# Editing a nanobody against a DUF5615 protein

The target was a DUF5615 domain-containing protein from Pyrodictiaceae.

Target sequence: MARCLWLDGSLLKACRVLRARLEPLGVRVVCRSGLPDRAIDYMASRAGCAVATTDQRIVRATMQACWAKIPQGYAERKSARDLATHILKQLRRQCSWGR

Starting nanobody, numbered sequentially along its chain: QVQLQESGGGLVQAGGSLRLSCAASGRIFNLILMGWYRQAPGKERELVATIFPDGGTDYADSVRGRFTIARDNAKNTVYLQMNSLNPEDTAVYYCNANDLPGSTGDFPQYWGQGTQVTVSS

Here is the predicted structure of the unmutated complex.
């Protein structure tokens, strides 16, 4: 039942909003920067996290965790609240998050 | 609880080499990621090199080909061999280790105290 979300550094402005929405539902939100993609993938897969990223170069089939892609311009231009809503939408679409 | 102790820093002339060591002690179960970061005066701390439990490595572009990270699991020690040093490599170098999280919270993270590397022209 518990789920986990790892926010890539480019998405950290949504961190507080996502924690406020998800942690009461038992979903962990990891808000960390400064790690390369391979390190994030290794750690997230071991902890059962999906990853949200703006890096369009990610080849999802080569990743151990599920990586949901967020458009770069959207992350830069949207409020933290709108960005958090969009991240959750993409997790549902790209990583089958239904709960 | 993991403690990290760096050693091997110092003063070296450009073109020279240094080998840094990071010994991990304490109760070591699931250190899944170890690496080296550095911080020059007035700059943000940056990742230098990472080593995974299976021996895989990753390097910052600025050090690729000059620095080599290695792990001795029997000694719980990680090394950074730094060759062809230049003044831009001058920084405090920090050892970093990460573990798996428990049922809640972020990944536990451990840092050494740092060791100074100074490269003179």
């Amino acid at each position: 039942m518990a789920r986990c979300l790892w926010l890539d550094g480019s998405l950290l402005k949504a961190c507080r909003v996502l924690r406020a929405r998800l942690e009461p539902l038992g979903v962990r939100v990891v808000c960390r920067s400064g790690l390369p993609d391979r390190a994030i993938d290794y750690m997230a897969s071991r902890a059962g996290c999906a990853v949200a990223t703006t890096d369009q170069r990610i080849v999802r089939a080569t990743m151990q965790a599920c990586w949901a892609k967020i458009p770069q311009g959207y992350a830069e231009r949207k409020s933290a609240r709108d960005l958090a809503t969009h991240i959750l939408k993409q997790l549902r679409r790209q990583c089958s998050w239904g709960r | 609880q993991v403690q990290l102790q760096e050693s091997g820093g110092g003063l070296v002339q450009a073109g020279g080499s240094l080998r840094l060591s990071c010994a991990a002690s304490g109760r070591i179960f699931n250190l899944i990621l170890m690496g080296w970061y550095r911080q020059a005066p007035g700059k943000e701390r940056e990742l230098v090199a990472t080593i995974f439990p299976d021996g895989g490595t990753d390097y910052a572009d600025s050090v690729r080909g000059r620095f080599t990270i290695a792990r001795d699991n029997a000694k719980n020690t990680v090394y950074l061999q730094m060759n062809s040093l230049n003044p831009e490599d001058t920084a405090v170098y920090y050892c970093n280790a990460n573990d798996l999280p428990g049922s809640t919270g972020d990944f536990p993270q451990y840092w050494g105290q740092g060791t100074q590397v100074t490269v003179s022209s």

Every structure and binding outcome here is a prediction from modelling, not a measurement.

## 1. D106G and Q109P

In the binder's CDR3, D106 formed a salt bridge with target R19, and Q109 hydrogen-bonded to target R32. Replacing both was predicted to weaken binding, so the starting design remained the current lead. No reliable pose emerged, plausibly because neither glycine nor proline offers arginine a polar side chain.

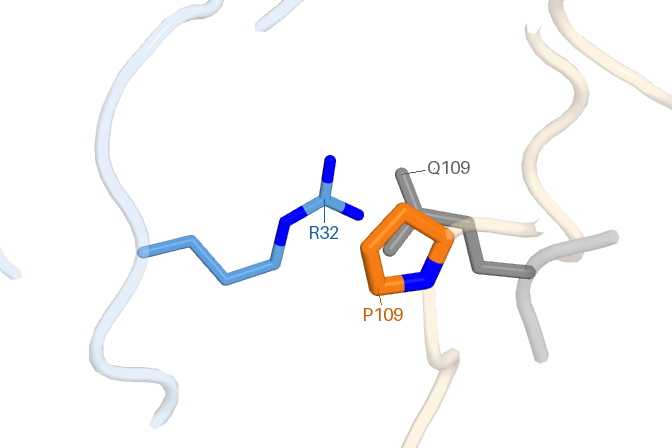
Q109P beside target R32, with the old side chain gray, the new one orange and target residues blue. Only one of the repeated predictions is pictured each time, with dashes for its possible hydrogen bonds; the text goes by what most predictions agree on, which may be fewer bonds.

## 2. L33A and T57V

Binder L33, in CDR1, rested against A39 and M43 on a target helix, while T57 in CDR2 grazed target R38. Predicted affinity fell sharply. The binder could not be placed with confidence; alanine may have left a hydrophobic space unfilled.

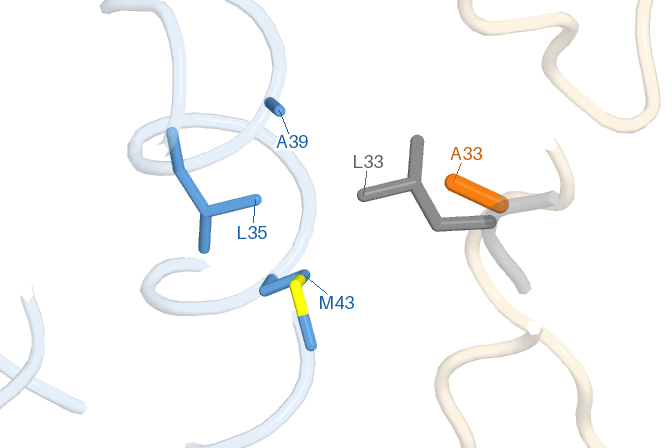
L33A, overlaid on the earlier pose, with target L35, A39 and M43.

## 3. I32L and P53G

Binder I32 in CDR1 touched target M43, and P53 in CDR2 lay against target Y42. Predicted binding was improved, and this design became the current lead.

L32 reached target Y42, M43 and R46, while G53 and binder D54 made backbone hydrogen bonds with Y42. Binder F107 added target C49, although binder L33 lost A39. Leucine's different branching and glycine's flexibility may together have fitted the helix more closely.

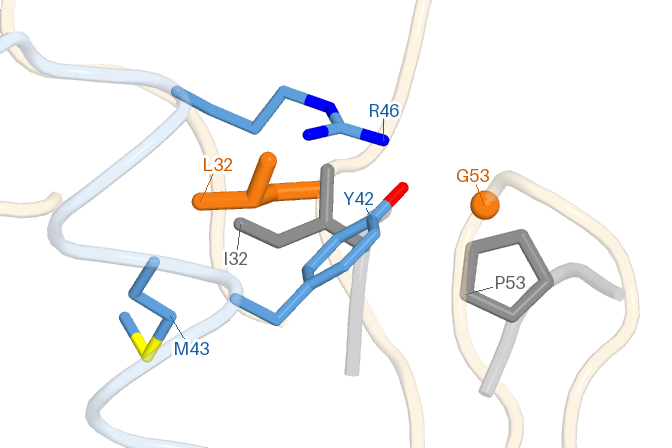
I32L and P53G with target Y42, M43 and R46.

## 4. L33Y and G102F

Binder L33 now touched target M43, and G102 in CDR3 made a backbone hydrogen bond with R28 on a target strand. The two aromatic edits were computed to be unfavorable. The pose was uncertain, though crowding by either ring was a possible cause.

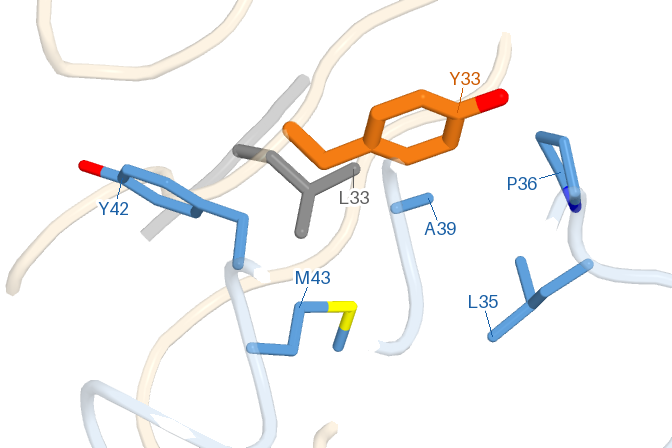
L33Y with target L35, P36, A39, Y42 and M43.

## 5. G102E and F107Y

Besides G102's bond with target R28, these edits involved binder F107, which sat among target W6, V30, M43, A47 and C49. They were predicted to be severely damaging, and no dependable pose was found. A hydroxyl could be costly in such nonpolar surroundings, but the glutamate may also have contributed.

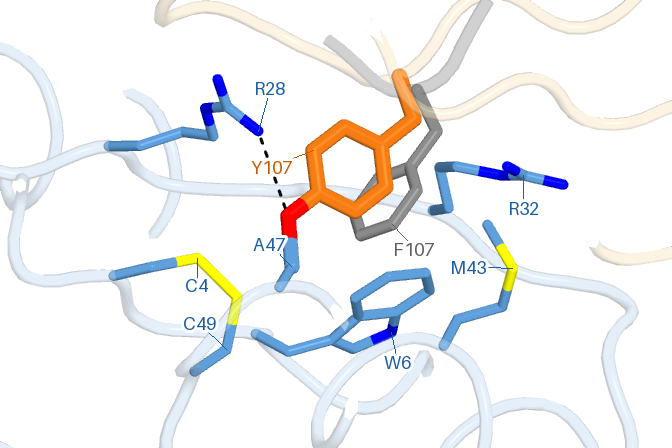
F107Y with target C4, W6, R28, R32, M43, A47 and C49.

## 6. G53P and D58S

In CDR2, binder G53 had its backbone bond with target Y42, whereas D58 had no persistent partner. Predicted binding was reduced.

The restored proline leaned on Y42, and S58 made no lasting contact. Binder L33 regained target A39 and binder Y37 bonded to the backbone of target G34, but L32 lost its hold on the helix. This suggested that leucine at 32 benefited from glycine at 53.

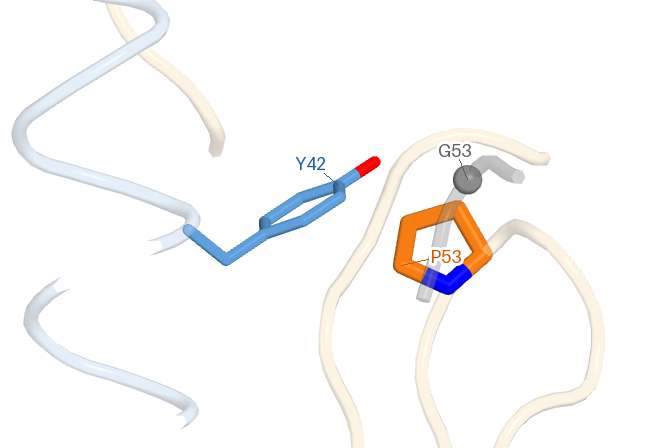
G53P beside target Y42.

## 7. P101R and S103R

In CDR3, binder P101 lay against target R28 and A47, and S103 brushed R28. The pair of arginines was predicted to weaken binding greatly. With no trustworthy pose, repulsion from this arginine-rich surface was only a possible explanation.

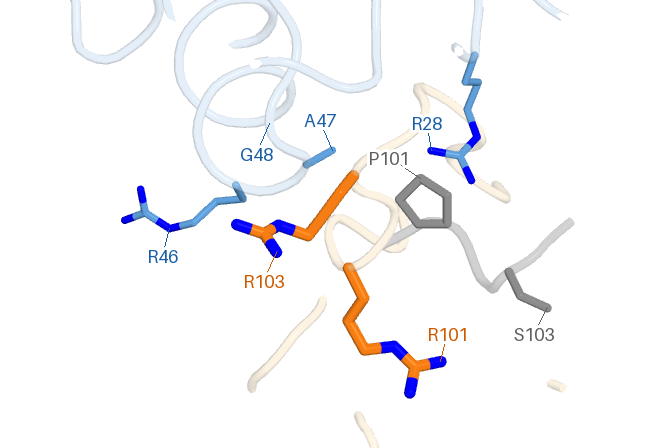
P101R and S103R, overlaid on the earlier pose, with target R28, R46, A47 and G48.

## 8. D54V and G102R

Binder D54 and G102 made backbone hydrogen bonds with target Y42 and R28, respectively. Predicted affinity rose, and both edits passed into the current lead.

Neither new residue held a steady contact. Instead, binder S103 took up a backbone bond with R28, L33 regained target A39, and D58 met target P36. Binder G53 lost its bond with Y42, F107 left C49, and Q109 kept its hydrogen bond to R32 but lost its packing there. The loops may have resettled, but the contacts did not clearly explain the gain.

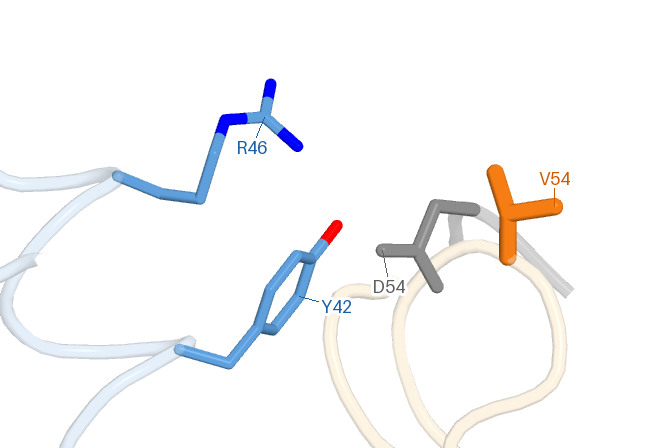
D54V with target Y42 and R46.

## 9. G105V and Q109E

In CDR3, binder G105 barely reached target R28, and Q109 hydrogen-bonded to target R32. This design was computed to be highly unfavorable. It gave no convincing pose; valine may have restricted a loop conformation that glycine allowed.

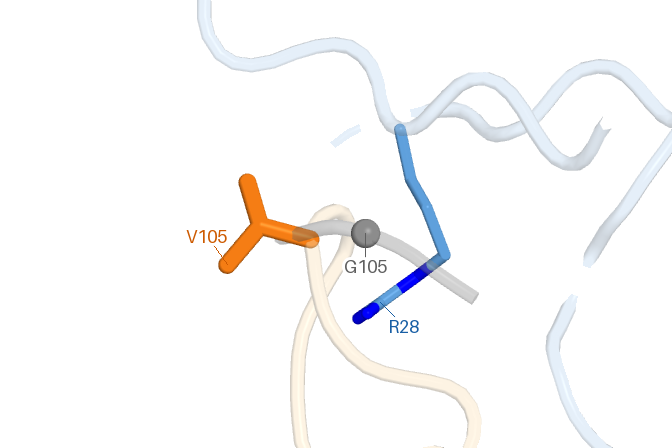
G105V, overlaid on the earlier pose, beside target R28.

## 10. F29S and Q109E

Binder F29 in CDR1 had no regular target contact, while Q109 had its bond to target R32. Predicted affinity fell.

E109 formed a salt bridge with R32 and S29 stayed uninvolved, but binder L32 lost target M43. F29 may have supported the shape of CDR1 without touching the target itself.

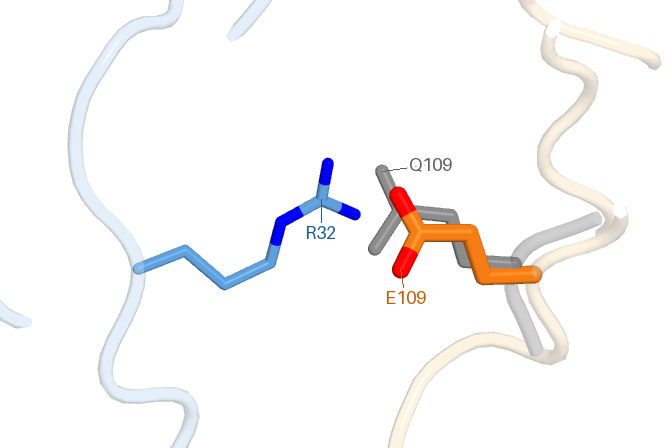
Q109E beside target R32.

## 11. S103V and Q109A

Binder S103 made a backbone hydrogen bond with target R28, and Q109 bonded to target R32. Predicted binding was greatly reduced. V103 and A109 only skimmed those arginines, so the loss of polar links to the target's strands was a likely cause.

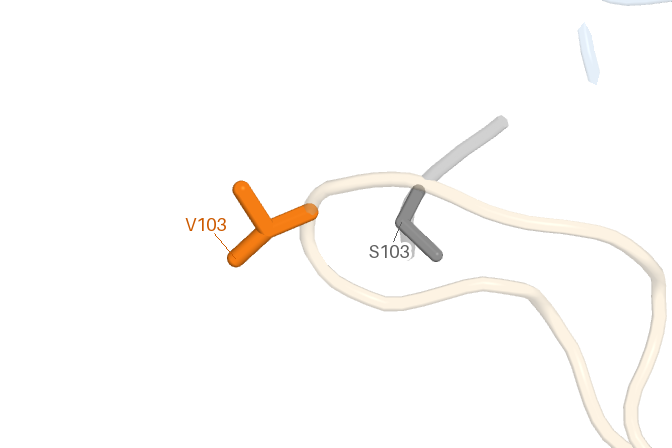
S103V, with the old binder overlaid on the new pose and no target residue near enough to draw.

## 12. L33F and F52Y

Binder L33 touched target A39 and M43, and F52 in CDR2 covered target R38, A39 and Y42. Enlarging both was predicted to be very damaging, and the pose was unresolved. Smaller and larger replacements for L33 had now all accompanied predicted losses, hinting at a leucine-sized space, though none was tested alone.

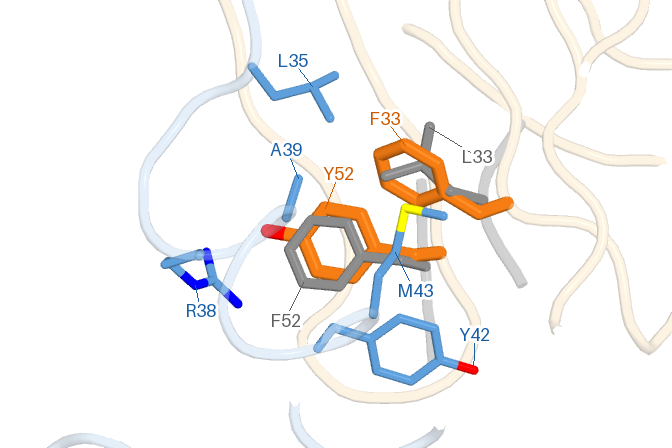
L33F and F52Y with target L35, R38, A39, Y42 and M43.

## 13. V54N and Q109E

Binder V54 had no stable contact, and Q109 still hydrogen-bonded to target R32. The edits were predicted to strengthen binding, making this design the current lead.

N54 lay against target Y42 and made a backbone hydrogen bond with it, while E109 formed a salt bridge with R32. Both interactions probably helped. The earlier predicted losses with Q109E may therefore have come from its companion edits.

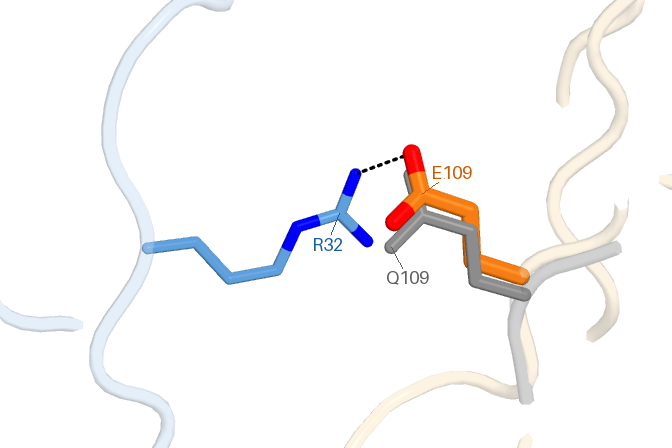
Q109E alongside target R32.

## 14. P101D and G105V

Binder P101 rested on target R28, and G105 now made a backbone hydrogen bond with it. The combination was computed to be unfavorable.

D101 found no steady partner, while V105 kept the bond and nestled against target C4 and R28. Binder R102 bonded to the backbone of target R46, but also approached its like charge. The binder's D106–R19, S103–R28 and D58–P36 links to the target disappeared, suggesting that a rearranged CDR3 cost more than it gained.

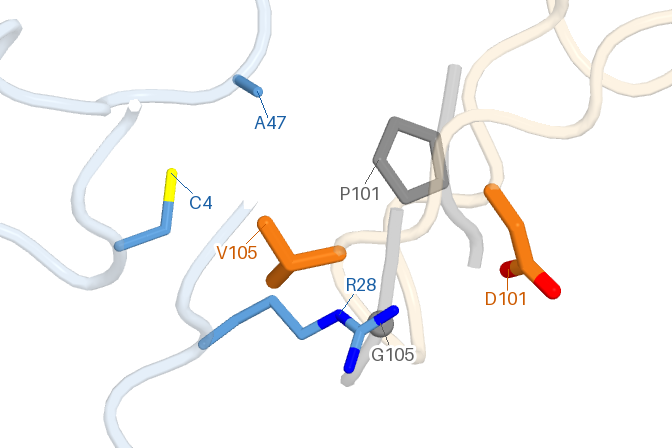
G105V and P101D, with the old binder overlaid on the new pose, near target C4, R28 and A47.

## 15. G105V and D106E

Binder G105 had its backbone bond with target R28, and D106 its salt bridge with target R19. Predicted affinity fell steeply.

V105 only grazed target R28 and V30, and E106 lost the bridge despite keeping the charge. Binder P101 and S103 let go of R28, and L100 of A47, although G53 regained its bond with Y42. Loop geometry seemed to matter as well as charge.

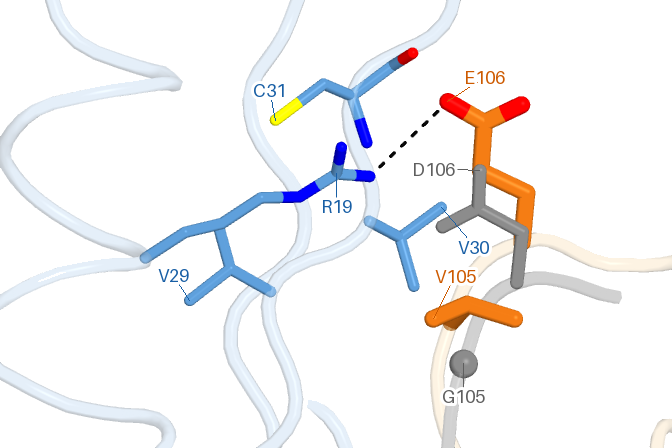
G105V and D106E with target R19, V29, V30 and C31.

## 16. N54D and D106R

Binder N54 touched and hydrogen-bonded with target Y42, while D106 paired with target R19. These edits were predicted to weaken binding severely.

D54 kept the packing but lost the bond. R106 had no lasting contact, and binder P101, S103 and G105 all lost target R28. Charge reversal near R19 probably displaced CDR3, a likelier main cause than D54, which earlier leads had carried.

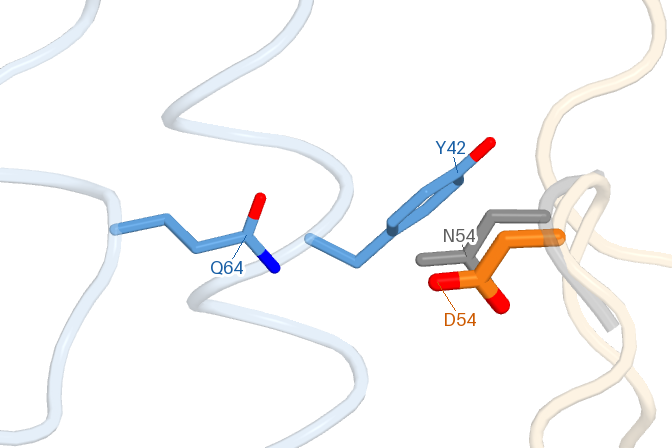
N54D with target Y42 and Q64.

## The final design and what the target favored

Design 13 was the best overall, carrying I32L, P53G, D54N, G102R and Q109E relative to the start. Its predicted binding was greatly improved, and its modelled interface was moderately confident.

Final sequence: QVQLQESGGGLVQAGGSLRLSCAASGRIFNLLLMGWYRQAPGKERELVATIFGNGGTDYADSVRGRFTIARDNAKNTVYLQMNSLNPEDTAVYYCNANDLPRSTGDFPEYWGQGTQVTVSS

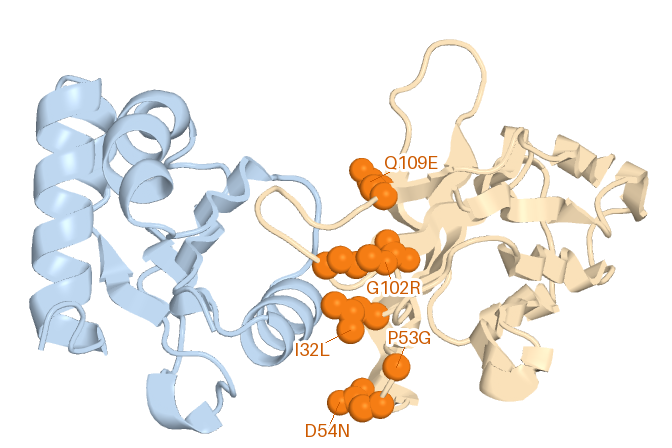
The final complex, with the target pale blue, the binder pale orange and side chains differing from the start as orange spheres.

The predictions favored closely fitted hydrophobic side chains along the target helix from R38 to A47: binder L32, L33, F52 and L100, with F107 reaching across to target W6 and V30. Flexible G53 and polar N54 suited the area around target Y42, while binder L47 and D58 met target P36.

For the target's arginines, the predictions favored binder D106 opposite R19, and E109 with N98 opposite R32. Target R28 was held by binder P101 and backbone bonds from S103 and G105, so compact residues seemed best there.

Because edits came in pairs, individual blame remained uncertain. Still, the predictions argued against resizing L33, adding hydroxyls to F52 or F107, removing the F29 ring, placing valine at 105 or replacing D106. Arginine was tolerated at 102, where it had no steady contact in the lead, but accompanied large predicted losses at 101, 103 and 106, which faced target arginines.